# Side-chain edits in a minibinder against a bacterial histidine kinase domain

The target was a bacterial signal transduction histidine kinase dimerisation/phosphoacceptor domain-containing protein.

Target sequence: MMTGISTEDPTDFMTPAEQQLQELQQQLVTLHQNLRTMRHTVNNHLAVIMAMAELSQRNPAQYARFSQMCLEKAPQITSAIAKFSEMMDAAVKLHKESENPPPA

Starting binder sequence: FEMLGKHMKKQYKEYLEDGYSGSPEEFAKLKFKVLYEDLGEDYDNLDDFAASPEMQEAFDILLELANQ

Backbone model:
């Protein structure tokens, strides 16, 4: 008997399937934003590596700074890629579970 | 050098596809700010970082790469 408000506004009351689709669509939007963020992060690291590599060839006094930067940035690049890969793997698992709902 | 410029131009094109509207010079400044975030710990601010001769050379390299 607690139904009068919900039935007057159907947009407030989605079926479980419609809600699941909307959640999946939102996940895809979020994954795309995370992909762009990861790409920008990796490309920023690579851009400064490229600049410092060339600077070091023109000014060998900079090789120690460049080498240290590479040691710090390589794990950051690997971590950024791994973080996005984990997000994608989780989304794929969640999608597979939505196709095979719990004991139907 | 030429290969590095090809990679930088590809990154710039990817930014344009994502809606970036800056010139190659503005793109180089954007990348220089990232360099400051990485190496600027010993400087009080971006202006002091940019005033150092080696960092001005690094900016010139970023500009050259962006204009390839």
């Amino acid at each position: 008997m607690m139904t009068g408000i919900s039935t007057e506004d159907p947009t407030d009351f989605m079926t479980p399937a419609e809600q699941q689709l909307q959640e999946l669509q939102q996940q895809l939007v979020t994954l795309h934003q995370n992909l762009r963020t990861m790409r920008h992060t990796v490309n920023n690291h690579l851009a400064v590596i490229m600049a410092m590599a060339e600077l070091s060839q023109r000014n060998p006094a900079q090789y120690a700074r460049f080498s240290q930067m590479c040691l710090e940035k390589a794990p950051q690049i690997t971590s950024a890629i791994a973080k996005f890969s984990e997000m994608m793997d989780a989304a794929v698992k969640l999608h597979k579970e939505s196709e095979n709902p719990p004991p139907a | 050098f030429e290969m590095l410029g090809k990679h930088m131009k590809k990154q710039y094109k990817e930014y344009l596809e994502d809606g970036y509207s800056g010139s190659p010079e503005e793109f180089a400044k954007l990348k220089f700010k990232v360099l400051y975030e990485d190496l600027g710990e010993d400087y009080d601010n971006l202006d002091d970082f940019a005033a150092s001769p080696e960092m001005q050379e690094a900016f010139d390299i970023l500009l050259e790469l962006a204009n390839q």

Every structure and binding outcome described here was predicted by computation, and none was measured.

## 1. p.Gln11Met

With p.Gln11Met, in the binder's first helix, predicted affinity increased. Gln11 had rested against the target's Asn43. Methionine kept that contact and also reached the target's Leu46 and Met50. Its flexible, nonpolar side chain probably suited these hydrophobic neighbours better than a polar amide had. The candidate became the running best.

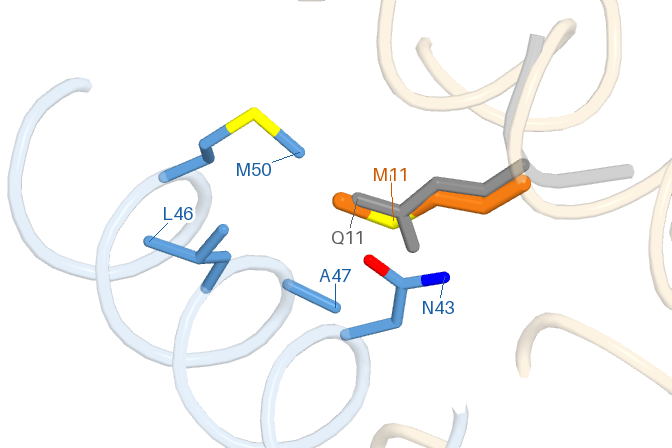
The p.Gln11Met edit near the target's Asn43, Leu46, Ala47 and Met50, with the old side chain in gray, the new one in orange and target residues in blue. These views use one predicted model apiece and draw its polar contacts as dashes; some don't hold up in repeat predictions, and the text doesn't count them.

## 2. p.Asp18Trp

The edit p.Asp18Trp, further along the first helix, was predicted to weaken binding. Asp18 had formed salt bridges with the target's Arg36 and Arg39 and a hydrogen bond with its His40. With tryptophan, no reliable bound arrangement emerged, so new contacts could not be assigned. A small carboxylate complements such a basic patch, and the loss of charge, the added bulk or both may have been responsible. Asp18 was retained.

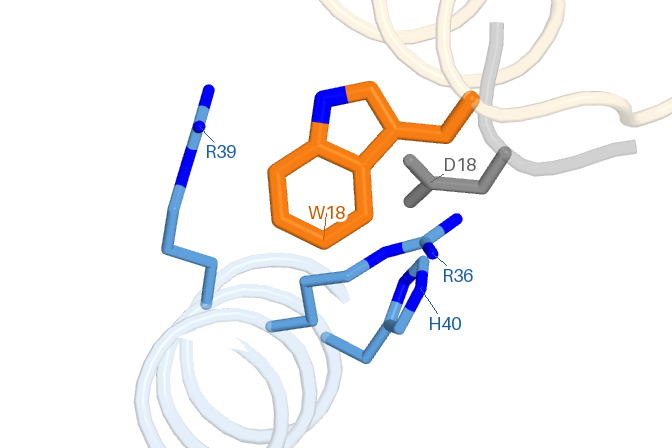
The p.Asp18Trp edit with the target's Arg36, Arg39 and His40.

## 3. p.Glu14Gln

Predicted affinity was essentially unchanged by p.Glu14Gln, also in the first helix. Glu14 had made a salt bridge to the target's Arg39 and a hydrogen bond to its Asn43. The neutral glutamine merely lay against Arg39, while the binder's Asp18 gained a backbone hydrogen bond with the target's Arg36. Either that bond compensated or the charge at position 14 had contributed little. The edit was not carried forward.

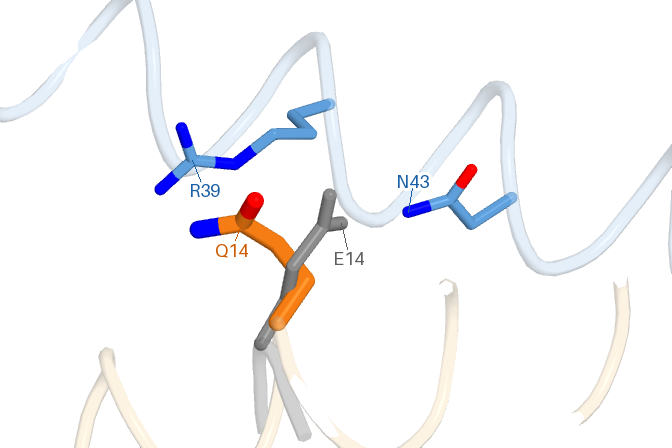
The p.Glu14Gln edit beside the target's Arg39 and Asn43.

## 4. p.Asp38Glu

The candidate carrying p.Asp38Glu, in the second helix, was inferior by the score. Both aspartate and glutamate lay against the target's Lys73 and formed a salt bridge with it, so the contacts did not explain the difference. Glutamate is longer by a methylene group and may have paid more in flexibility or fit to make the same pairing. The running best kept Asp38.

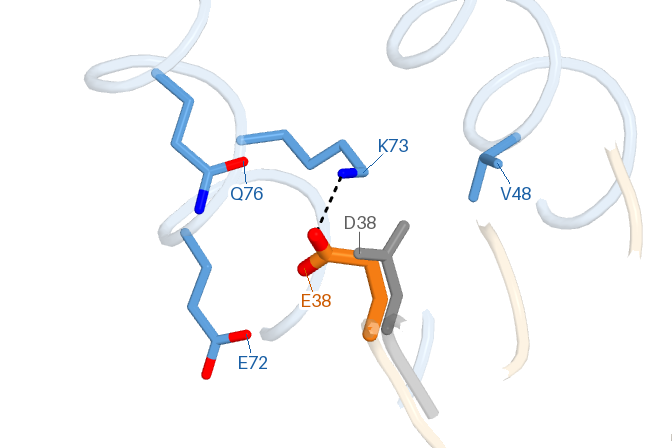
The p.Asp38Glu edit among the target's Val48, Glu72, Lys73 and Gln76.

## 5. p.Phe1His

After p.Phe1His, in the loop at the binder's N terminus, the modelled interaction was about as strong as before. Histidine leaned against the target's Glu54, as phenylalanine had, suggesting that either flat ring could serve in this pose. Elsewhere, the salt bridge between the binder's Glu14 and the target's Arg39 disappeared at no evident net cost. Phe1 stayed.

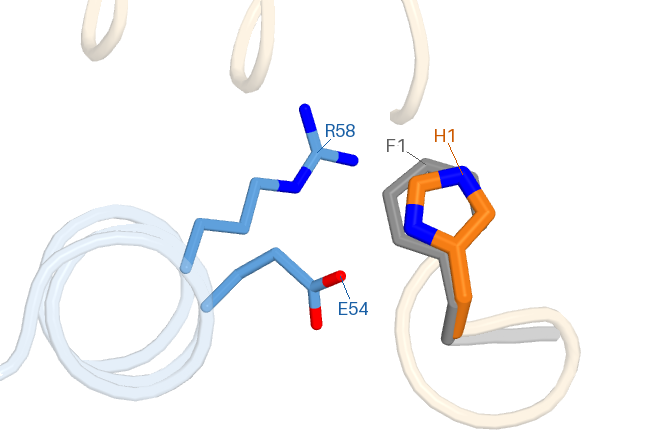
The p.Phe1His edit near the target's Glu54 and Arg58.

## 6. p.Met11Asn

The modelled interaction got weaker with p.Met11Asn, in the first helix. Met11 had spanned the target's Asn43, Leu46 and Met50, whereas the asparagine candidate could not be placed on the target with confidence. Asparagine is polar like the original glutamine, and shorter still. That both amides trailed methionine suggested a preference for a long, nonpolar side chain here. Met11 remained in the running best.

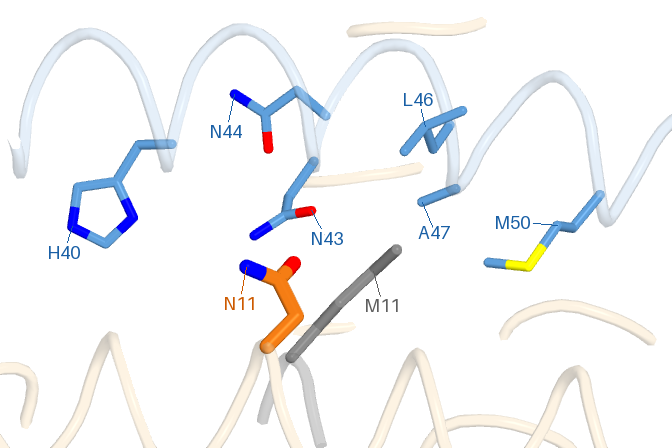
The p.Met11Asn edit with surrounding target residues, including Asn43, Leu46 and Met50.

## 7. p.Glu64Trp

Predicted affinity decreased with p.Glu64Trp, in the fourth helix. Glu64 had formed a salt bridge with the target's Arg58, but tryptophan found no lasting partner on the target. Although an indole ring can stack against arginine, the edit appeared to surrender a charge pair and gain nothing in return. It was discarded.

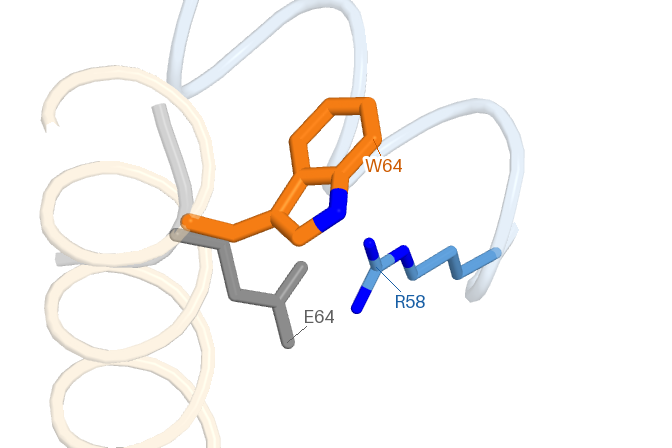
The p.Glu64Trp edit near the target's Arg58.

## 8. p.Leu39Phe

In the second helix, p.Leu39Phe was predicted to weaken binding. Leu39 had nestled against the target's Met52, Arg65 and Met69. Phenylalanine kept the contacts with Arg65 and Met69 but lost Met52. Since both side chains are hydrophobic, shape was the likelier cause: branched leucine seemed to fit where a larger, rigid ring did not. Leu39 was kept.

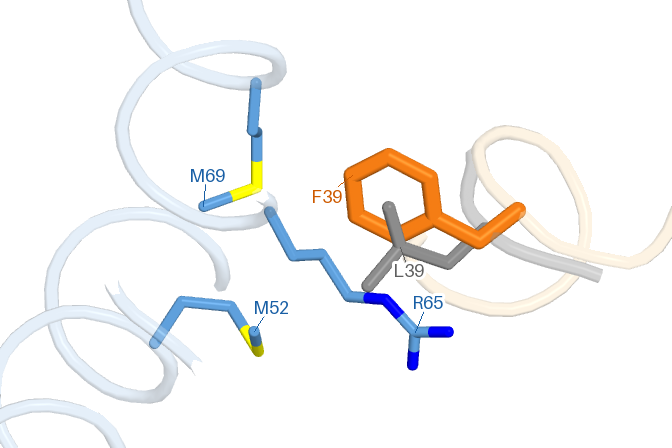
The p.Leu39Phe edit with the target's Met52, Arg65 and Met69.

## 9. p.Met8Phe

With p.Met8Phe, in the first helix, predicted affinity increased greatly. Met8 had lain against the target's Ala47 and Met50, yet phenylalanine only grazed Ala47, and the binder shifted on the target. In the new pose, the binder's Phe1 gained contacts with the target's Leu55 and Arg58, and the binder's Glu2 gained a backbone hydrogen bond with the target's Glu54. Meanwhile the binder's Leu4 lost the target's Met50, and Met11 lost both Leu46 and Met50.

The ring's own contact was too slight to account for the result. More plausibly, its bulk altered how the first helix sat and brought the N terminus onto the target. This candidate became the running best, although the contacts that had seemed to explain methionine's advantage at position 11 were now gone.

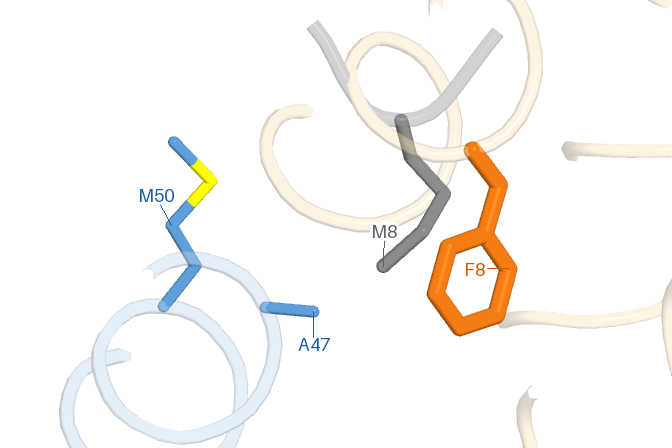
The p.Met8Phe edit beside the target's Ala47 and Met50.

## 10. p.Ala66Leu

The candidate with p.Ala66Leu, near the end of the fourth helix, was superior by the score. Neither alanine nor leucine made persistent contact with the target, so the interface offered no explanation. The larger hydrophobic side chain may have improved packing within the binder, but this remained conjecture. Leu66 joined Phe8 and Met11 in the running best.

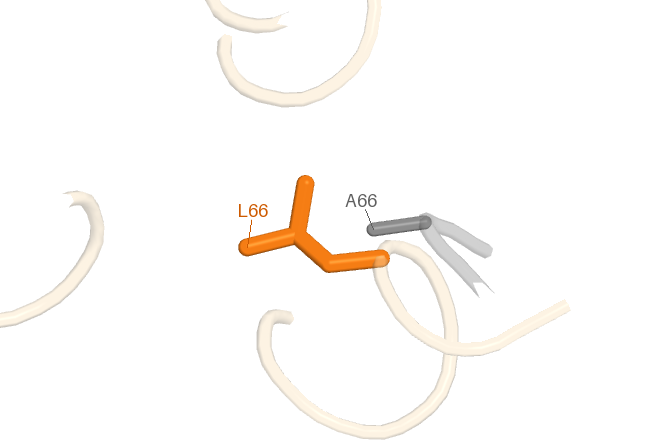
The p.Ala66Leu edit, with no target residue close enough to be drawn.

## 11. p.Glu2Lys

The edit p.Glu2Lys, at the start of the first helix, left predicted affinity about the same. Glu2 had shared a backbone hydrogen bond with the target's Glu54, which Lys2 only brushed. A positive charge near a glutamate might look attractive, but no salt bridge formed, and the side chain's charge seemed to matter little. Glu2 was retained.

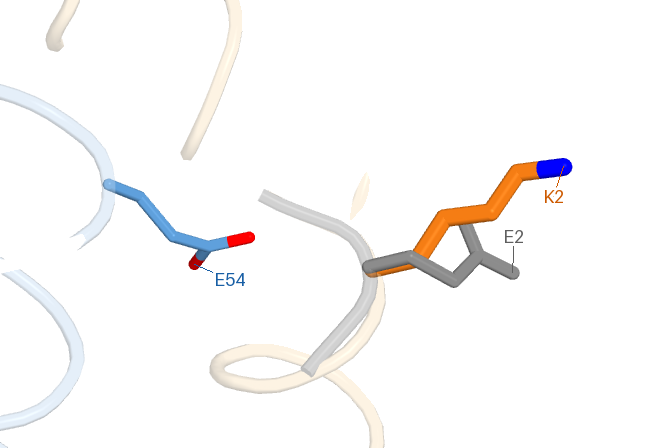
The p.Glu2Lys edit near the target's Glu54.

## 12. p.Lys31Met

The modelled interaction neither strengthened nor weakened appreciably with p.Lys31Met, in the second helix. Lys31 had hydrogen-bonded to the target's Asn44. Methionine, similar in length but lacking the amino group, held no regular contact with the target. The bond was apparently worth little, perhaps because an exposed polar group can pair about as well with water. The running best did not change.

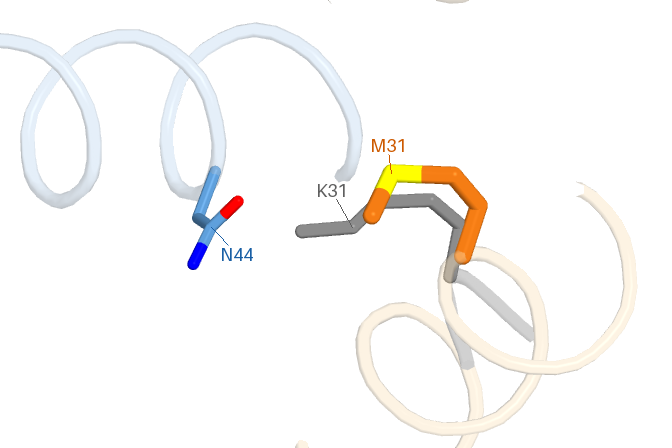
The p.Lys31Met edit beside the target's Asn44.

## 13. p.Glu54Asp

The candidate bearing p.Glu54Asp, in the binder's fourth helix, was level with the running best by the score. The binder's Glu54 had touched the target's Leu55. Aspartate preserved that contact and added a salt bridge to the target's Arg58. The new pairing may have been offset by the cost of stripping water from the charges, or by aspartate's lower helix propensity. The edit was not adopted.

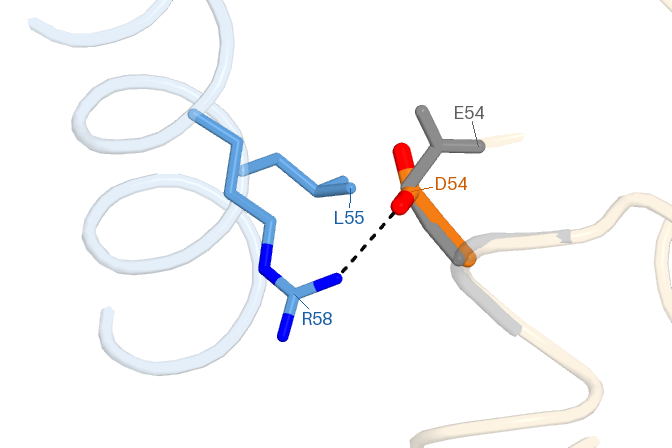
The binder's p.Glu54Asp edit with the target's Leu55 and Arg58.

## 14. p.Lys29Arg

Predicted affinity held steady with p.Lys29Arg, in the second helix. Neither residue engaged the target consistently. Exchanging one long, positive side chain for another probably left this part of the binder much as it had been, and Lys29 stayed.

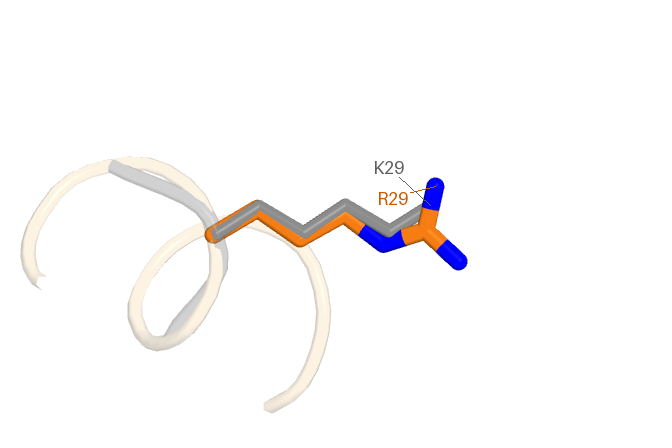
The p.Lys29Arg edit, with no target residue near enough to show.

## 15. p.Lys10Asn

In the first helix, p.Lys10Asn had no clear effect on predicted binding. Position 10 lacked a stable target contact with either side chain. Elsewhere, the binder's Glu14 gained packing against the target's Arg39, while Glu2 lost its backbone hydrogen bond with the target's Glu54. These changes may have cancelled, or both may have been minor. The edit was set aside.

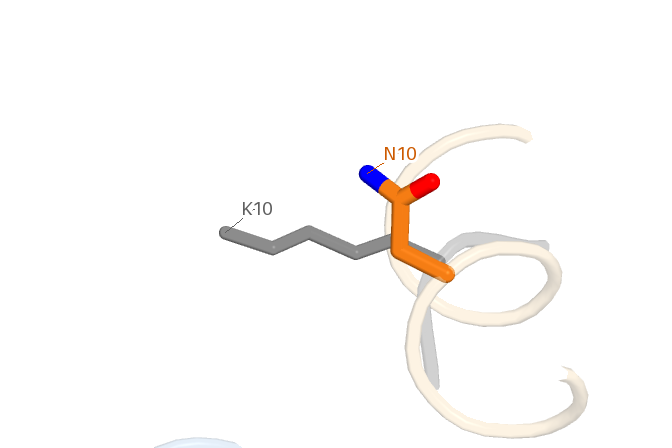
The p.Lys10Asn edit, with no target residue within drawing range.

## 16. p.Tyr36Phe

The modelled interaction was comparable after p.Tyr36Phe, in the second helix. Neither ring maintained contact with the target, and the tyrosine hydroxyl appeared dispensable. The backbone hydrogen bond between the binder's Glu2 and the target's Glu54 again vanished without an evident penalty, suggesting that it was marginal. Tyr36 was kept.

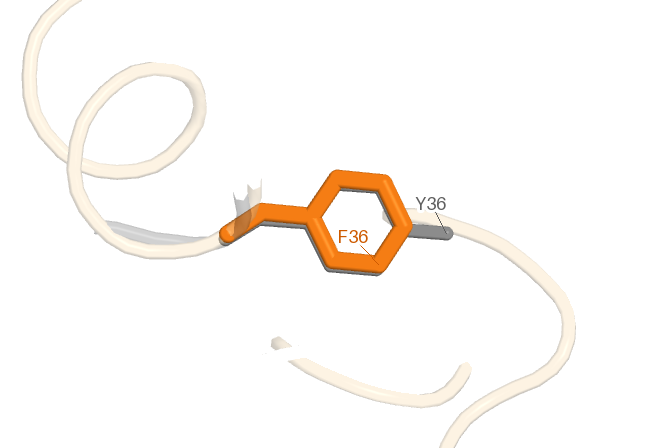
The p.Tyr36Phe edit, with no target residue close enough to appear.

## The final design

The best design overall was candidate 10, which carried p.Met8Phe, p.Gln11Met and p.Ala66Leu. It was far superior to the starting binder by the score, and its interface was predicted with confidence.

Final binder sequence: FEMLGKHFKKMYKEYLEDGYSGSPEEFAKLKFKVLYEDLGEDYDNLDDFAASPEMQEAFDILLELLNQ

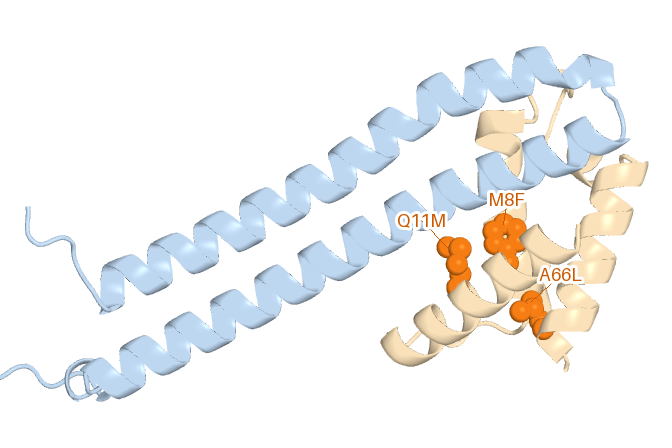
The whole final complex, with the target in pale blue, the binder in pale orange and side chains that differ from the start as orange spheres.

## What the predictions favored against this target

The predictions favored a binder that covered the target's helical, largely nonpolar surface from Ala47 to Leu55 and offered acids to the basic residues around it. In the final model, the binder's Phe1, Leu4, His7, Phe8, Leu35, Leu39 and Met55 supplied much of that cover. Of these, only positions 1, 8 and 39 were varied. Phenylalanine at position 8 gave the largest predicted gain, apparently by repositioning the binder, and leucine was preferred at position 39, against the target's Met52 and Met69. Methionine outperformed both amides at position 11, although those comparisons preceded the shift in pose. Leucine at position 66 helped without a steady target contact.

Among the binder's charged residues, the predictions favored aspartate at position 18, facing the target's Arg36 and Arg39, and at position 38, facing its Lys73. Glutamate was preferred at position 64, which paired with the target's Arg58 before the shift. The substitutions tried at positions 1, 2, 10, 14, 29, 31, 36 and 54 made little difference, even when a hydrogen bond or salt bridge came or went.

The changes to avoid, by these predictions, were tryptophan in place of the acids at positions 18 and 64, a longer acid at position 38, an aromatic ring at position 39 and a polar amide at position 11.